# Nanobody replacements at the interface with a putative Se/S carrier protein

## Starting design

The target is a putative Se/S carrier protein-like domain-containing protein from Oscillospiraceae, possibly represented here by a single domain.

Target sequence: MGKSYLIIAKNTGQMMLVDKIMRDNGIKTEIVPAPPRPGMACTKAVKISDSGLSLGKQLLSEKKVEVNSIVADEALVLGAFINSKLN

Starting nanobody (VHH): QVQLQESGGGLVQAGGSLRLSCAASAALSSFAVMGWYRQAPGKERAAAAAATSGGLIYAADSVKGRFTISRDNAKNTVYLQMNSLKPEDTAVYYCAAVTRTNLSEMYWGQGTQVTVSS

This is the structural model for those sequences.
């Protein structure tokens, strides 16, 4: 069972740009609900597998796309659990 | 609906150990995260320890090295092994979980009292 990563964009427009960049470069994506978090401006995240993470980060850096965060799927849910934001 | 049932709380002297159990009404594989919250007298409820189904672990700084979370999938039960207990660990301990299918809803047990005497 491989890990997945969530790319948390600053807003919906950036989320769609990230999705397009990944897909245009052969990285399979899935648009999934983002877990609740403080200051949440986009309710969706771009999910990629760990096999696409290194290339994905490189592409975002090359295109100067600065997202809020890239986190392991489990880590984001664990963080929300710890903070009681899932009531 | 998921039900969580804690057991194993009680009175123990400082330096002692307790093991808390949390029996779930569903297979443990159905949860994304399970863990333990505690609420000490006069304090806010706070996470003490938690684990994801993939093995990512959290422990609060105040309990690291002393508390260990584990599971028995055959019994649908999550454990909290509490060693080297201190009076500061006195609290009501709550089992809590999030299902994989509804990440916005947290299920809670009823709580079990742990009292550590000096």
């Amino acid at each position: 069972m491989g890990k997945s990563y969530l790319i948390i964009a600053k807003n919906t427009g950036q989320m769609m740009l990230v999705d397009k960049i990944m897909r245009d470069n052969g990285i399979k994506t899935e648009i999934v609900p983002a877990p609740p978090r403080p200051g949440m401006a986009c309710t969706k995240a771009v999910k990629i597998s760990d096999s696409g993470l290194s290339l994905g980060k490189q592409l975002l850096s090359e295109k100067k796309v600065e997202v809020n965060s890239i986190v392991a799927d489990e880590a984001l849910v664990l963080g929300a659990f710890i903070n009681s934001k899932l009531n | 609906q998921v039900q969580l049932q804690e057991s194993g709380g009680g009175l123990v002297q400082a330096g002692g150990s307790l093991r808390l159990s949390c029996a779930a009404s569903a297979a443990l594989s159905s949860f994304a995260v399970m863990g333990w919250y505690r609420q000490a007298p006069g304090k806010e409820r706070a996470a003490a320890a938690a684990a994801t189904s993939g093995g990512l672990i959290y422990a609060a700084d105040s309990v690291k090295g002393r508390f260990t979370i584990s599971r028995d999938n055959a019994k649908n039960t999550v454990y909290l092994q509490m060693n080297s207990l201190k009076p500061e660990d006195t609290a009501v301990y709550y089992c809590a979980a999030v299902t994989r299918t509804n990440l916005s809803e947290m299920y809670w047990g009823q709580g079990t009292q742990v009292t550590v005497s000096s």

The starting nanobody does not settle into a reliable position on the target. All structures and binding outcomes here are computed predictions, not measurements. Residues are numbered sequentially along each chain, without an antibody numbering scheme. Every replacement is in the binder, and each design is compared with the parent sequence, the best one up to that point.

## The binder's CDR loops

The first design combines G35->D in CDR1, G55->S and L56->I in CDR2, and E105->G in CDR3, and is predicted to be deleterious. Neither it nor the parent has a dependable placement, so contacts cannot explain the decline.

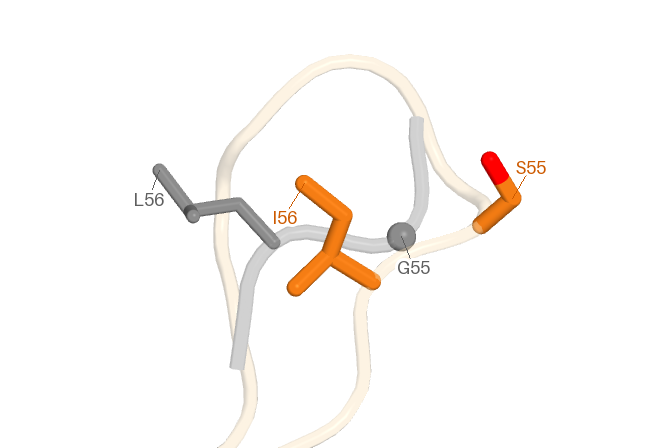
L56->I and G55->S, with no target residue near enough to draw; close-ups show old side chains in gray, new ones in orange and the target in blue. Throughout, dashed lines are the polar contacts of just the one model drawn; the text goes by what most predictions agree on, which may be fewer bonds.

I57->T in CDR2 is predicted to be neutral. The smaller, more polar threonine only grazes target L78, and the starting sequence remains the parent.

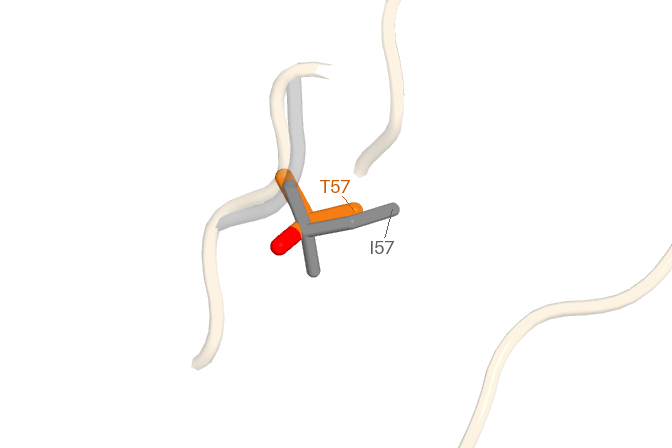
I57->T, with no target residue close enough to be drawn.

Together, A32->L in CDR1 and T52->S and L56->I in CDR2 are predicted to be beneficial. The binder now takes a defined position against a target helix. Its L32 lies against target D73, E74 and V77, its S52 hydrogen-bonds to E74, and its I56 rests against E74 and L78. Leucine reaches farther than alanine and serine offers a compact donor to a carboxylate, so either could help, although no replacement is isolated. This design becomes the parent.

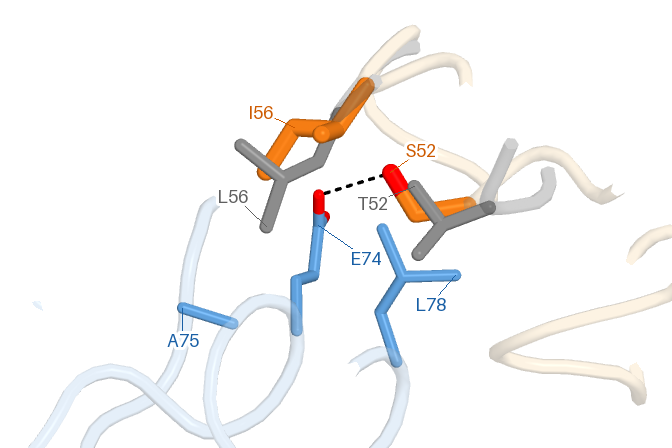
L56->I and T52->S beside target E74, A75 and L78.

## The target's helix and neighboring strands

The prediction is deleterious for S52->G and G55->S in CDR2 combined with L103->K in CDR3. The defined placement is lost. In the parent, binder S52 hydrogen-bonds to target E74, which G55 brushes, while binder L103 sits among target L6, V32, P35 and V77 and forms a backbone hydrogen bond with P33. Glycine removes the hydroxyl and lysine brings charge into a largely nonpolar site, both plausible costs. The parent is retained.

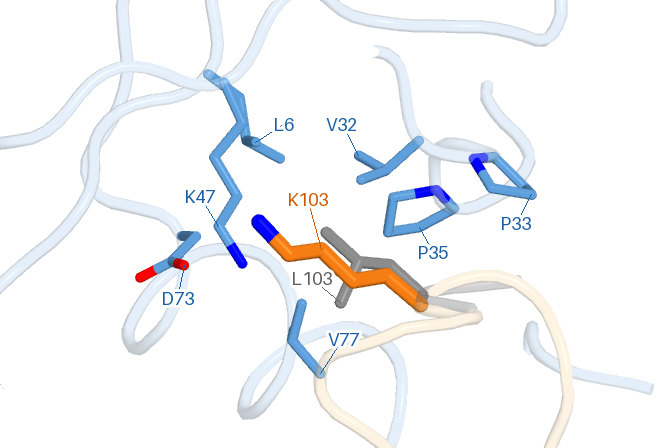
L103->K among target L6, V32, P33, P35, K47, D73 and V77.

V33->Q and G35->D in CDR1, with I56->L in CDR2, are predicted to be strongly deleterious. No reliable pose remains. Binder V33 in the parent meets target V77, L78 and F81, G35 lies at the edge of F81, and I56 contacts E74 and L78. An amide and a carboxylate probably suit the hydrophobic helix face poorly, but the effects are not separated. None is kept.

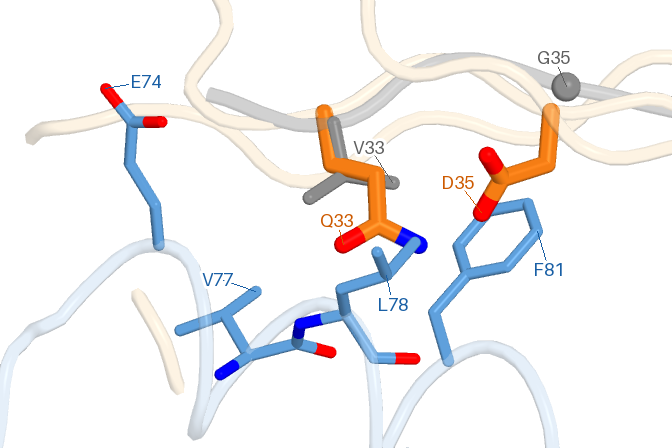
V33->Q and G35->D near target E74, V77, L78 and F81.

On its own, N102->D in CDR3 has a neutral predicted effect. The pose shifts, and the aspartate lies against target P33, which the asparagine only skims. Binder T101 gains a hydrogen bond to the P33 backbone and contact with V77, and binder L103 reaches A80. However, binder L32 leaves target D73 and E74, and framework Y37 loses its hydrogen bond to target S84. Gains and losses appear to cancel, and the parent stands.

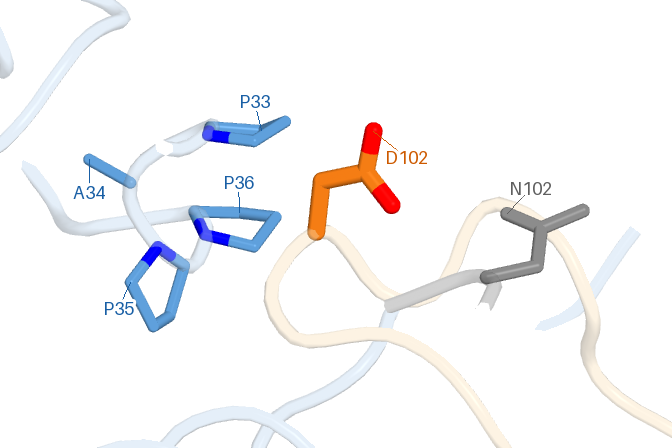
N102->D beside target P33, A34, P35 and P36.

Combining L32->M and G35->K in CDR1 with A96->H and N102->R in CDR3 is predicted to be strongly deleterious. The binder again has no settled position. In the parent, L32 contacts target D73, E74 and V77, and N102 is marginal to P33. Binder A96 sits directly against target F81, with G35 close by, so histidine and lysine may crowd that ring. The set is discarded.

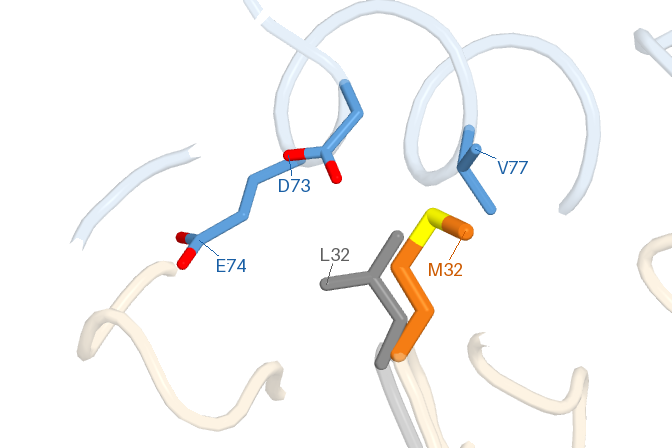
L32->M next to target D73, E74 and V77.

## CDR3 and CDR2 contacts

E105->R in CDR3 is predicted to be neutral. Glutamate and arginine each make only glancing contact with target N87, the terminal residue. Indifference to a charge reversal suggests a peripheral position, and the parent is unchanged.

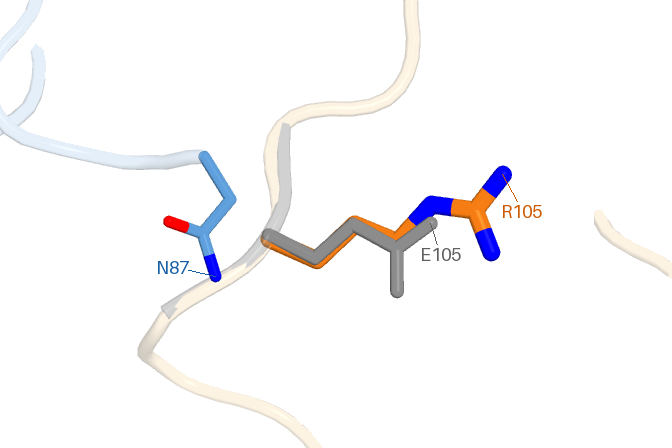
E105->R near target N87.

Y58->F in CDR2, with N102->D, L103->Y and E105->R in CDR3, gives a predicted beneficial effect. Binder F58 keeps the tyrosine's contact with target I82, D102 stays marginal to P33, and R105 has no persistent partner. Y103 preserves the leucine's contacts with target L6, V32, P35 and V77 and adds hydrogen bonds to K47 and D73, although the backbone bond to P33 is absent here.

A ring tipped with a hydroxyl suits a nonpolar site bordered by charges. Since the replacements at 102 and 105 are individually neutral, Y103 is the likeliest contributor, though it is not separated from F58. All four enter the parent sequence.

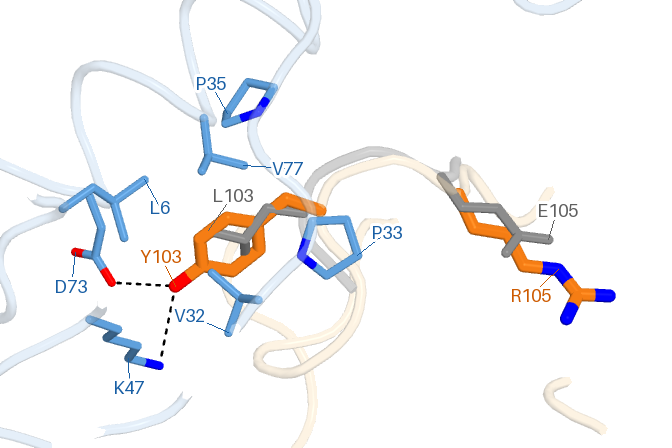
L103->Y and E105->R, with target L6, V32, P33, P35, K47, D73 and V77.

I56->L, which restores the original CDR2 residue, is predicted to be beneficial. Isoleucine contacts target E74, A75 and L78, whereas leucine contacts only E74 and A75, so the contacts do not explain the gain. The result does suggest that this replacement was not the liability when paired with Q33 and D35. L56 is carried forward.

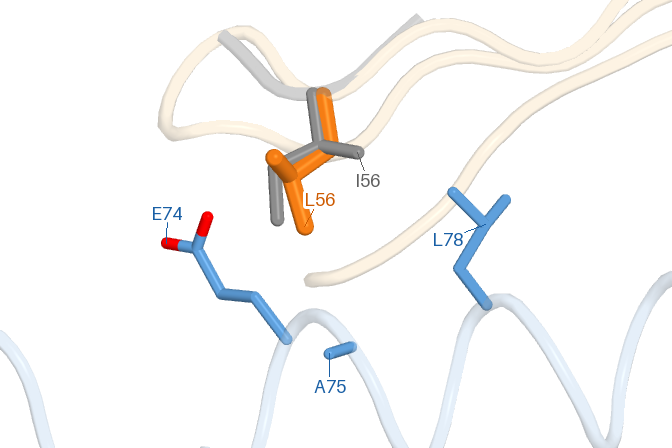
I56->L beside target E74, A75 and L78.

For Y103->M in CDR3, the prediction is strongly deleterious. Methionine lies along target P33, A34 and P35, giving up the tyrosine's contacts with L6, V32, D73 and V77 and its hydrogen bonds to K47 and D73. Binder L32 also loses target D73. Binder V98 gains contact with target L86, and binder S104 and M106 form backbone bonds with N87, but these do not compensate. This single replacement shows the predicted importance of Y103, probably through both its ring and its hydroxyl, and the tyrosine stays.

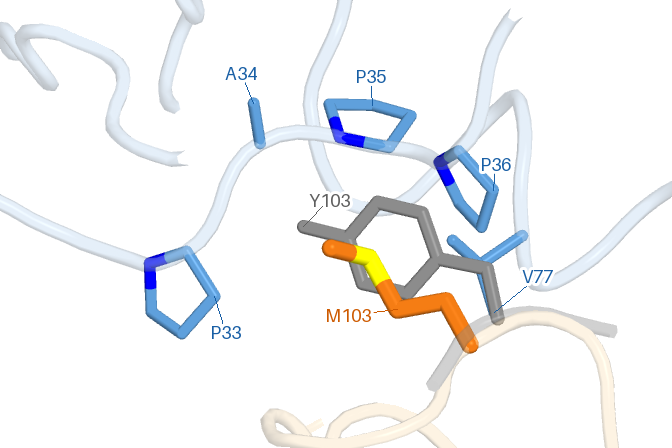
Y103->M with target P33, A34, P35, P36 and V77.

L32->N in CDR1, together with V98->D, T101->Y and Y103->I in CDR3, is predicted to be strongly deleterious. The model finds no dependable arrangement. Binder L32 and V98 both cover target V77 in the parent, and both become polar. A bulky ring replaces T101, which only brushes target P33, while isoleucine cannot reproduce the Y103 hydrogen bonds to K47 and D73. Any of these could contribute, and none is adopted.

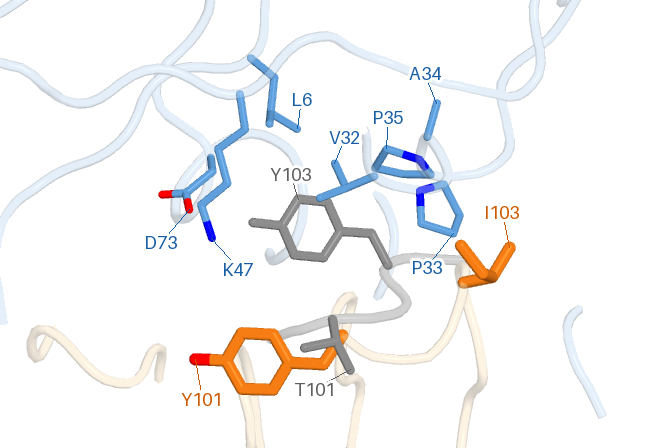
Y103->I and T101->Y near target L6, V32, P33, P35, K47 and D73.

## Around the target's C-terminal segment

A97->P at the base of CDR3 is predicted to be deleterious. The alanine's faint contact with target F81 disappears, while binder Y37, A47 and V98 gain contacts with target S84, F81 and L86, respectively. The contacts offer little explanation, but proline removes a backbone NH and may distort the start of the loop. The parent keeps A97.

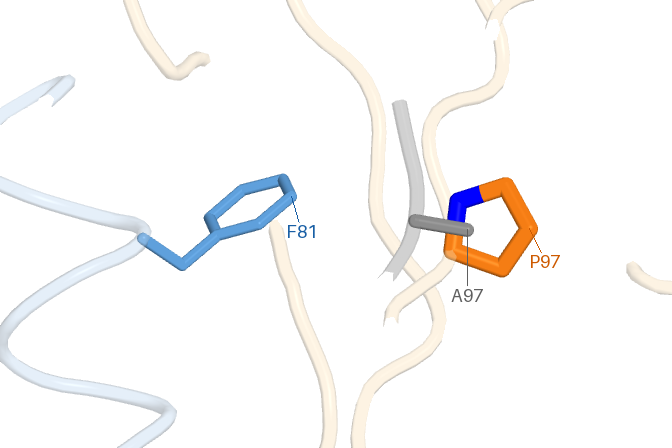
A97->P beside target F81.

A beneficial effect is predicted for I57->T in CDR2 combined with T99->S and T101->S in CDR3. Direct contacts change little. Binder T57 grazes target L78 where isoleucine has no steady partner, position 99 stays out of contact, and S101 skims E30 and V32 as well as P33. Elsewhere, binder S104 and M106 gain backbone hydrogen bonds with target N87.

The unbranched serines may let CDR3 form these bonds while Y103 stays in place, unlike in the M103 design. I57->T is neutral on the starting sequence, but its share here is unknown. This design becomes the parent.

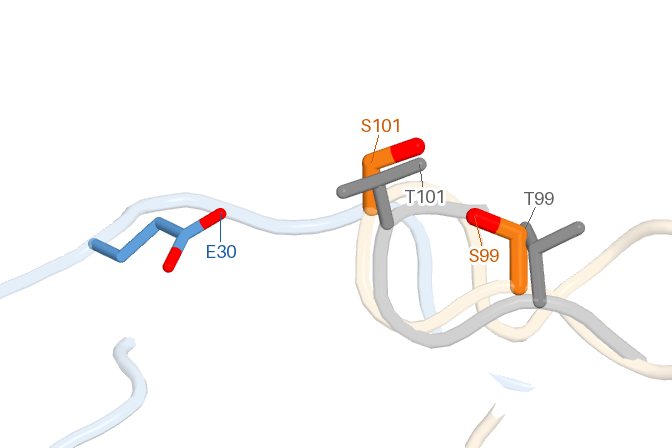
T101->S and T99->S, with target E30.

V33->S in CDR1, G55->D in CDR2 and R105->K in CDR3 are jointly predicted to be strongly deleterious. The binder loses its defined pose. Serine cannot supply the valine's hydrophobic contact with target V77, L78 and F81, and aspartate at 55 may be repelled by nearby target E74. The lysine is a conservative change at a position that only brushes target L86 and N87. The parent is retained.

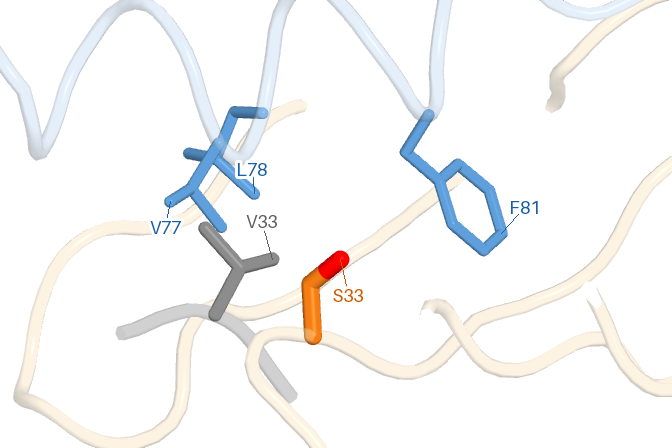
V33->S facing target V77, L78 and F81.

G35->W in CDR1, with Y103->H, S104->V and R105->H in CDR3, is predicted to be strongly deleterious. No reliable placement is found. Tryptophan probably lacks room beside target F81, and histidine may be too short to reach K47 and D73 as Y103 does. The set also alters S104, which contacts target P33 and bonds to N87 through its backbone, and the peripheral R105. The individual costs are unresolved, and the design is dropped.

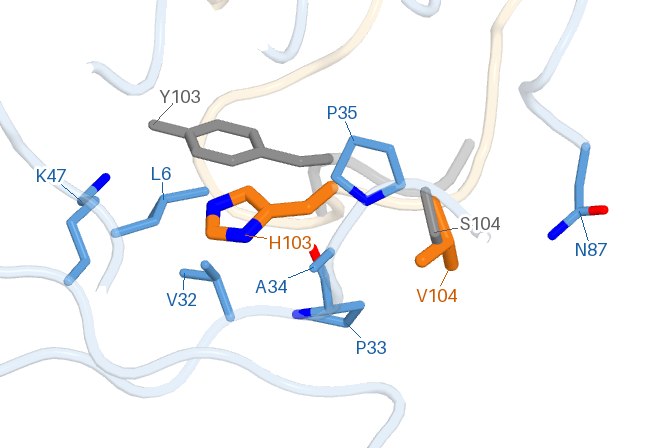
Y103->H and S104->V near target L6, V32, P33, P35, K47 and N87.

## The resulting interface

The best design is the parent established by I57->T, T99->S and T101->S. It also carries A32->L, T52->S, Y58->F, N102->D, L103->Y and E105->R. Its predicted binding is far better than that of the start, and its interface is modelled with confidence.

Final sequence: QVQLQESGGGLVQAGGSLRLSCAASAALSSFLVMGWYRQAPGKERAAAAAASSGGLTFAADSVKGRFTISRDNAKNTVYLQMNSLKPEDTAVYYCAAVSRSDYSRMYWGQGTQVTVSS

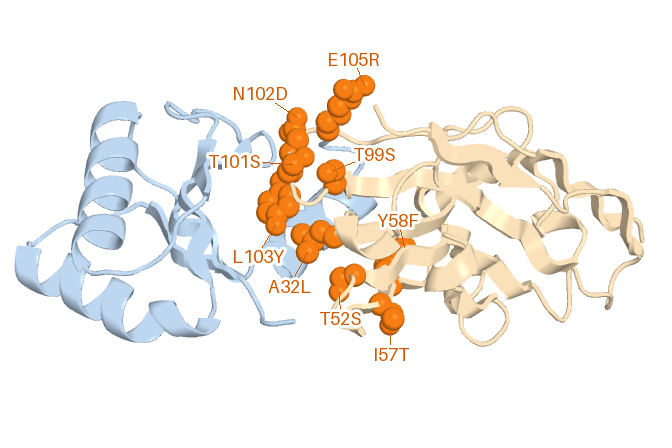
The final complex, with the target in pale blue, the binder in pale orange and side chains that differ from the start as orange spheres.

The predictions favor nonpolar coverage of target V77, L78, F81 and I82, supplied by binder L32, V33, F58, V98 and M106 and by small alanines at 47, 50 and 96. Polar contacts border this patch. Binder S52 and the G54 backbone bond to target E74, with L56 alongside and preferred to isoleucine. Framework Y37 bonds to target S84 and the F81 backbone, and the backbones of binder S104 and M106 pair with N87.

The clearest preference is for tyrosine at binder 103, which fills the site formed by target L6, V32, P35 and V77 and hydrogen-bonds to K47 and D73. Positions 102 and 105 tolerate the charge changes tested singly. The predictions disfavor methionine at 103 and proline at 97. On weaker evidence from combined replacements, they also disfavor polar residues at 32, 33 and 98, bulk or charge at 35 and 96, and loss of G55 or the S52 hydroxyl.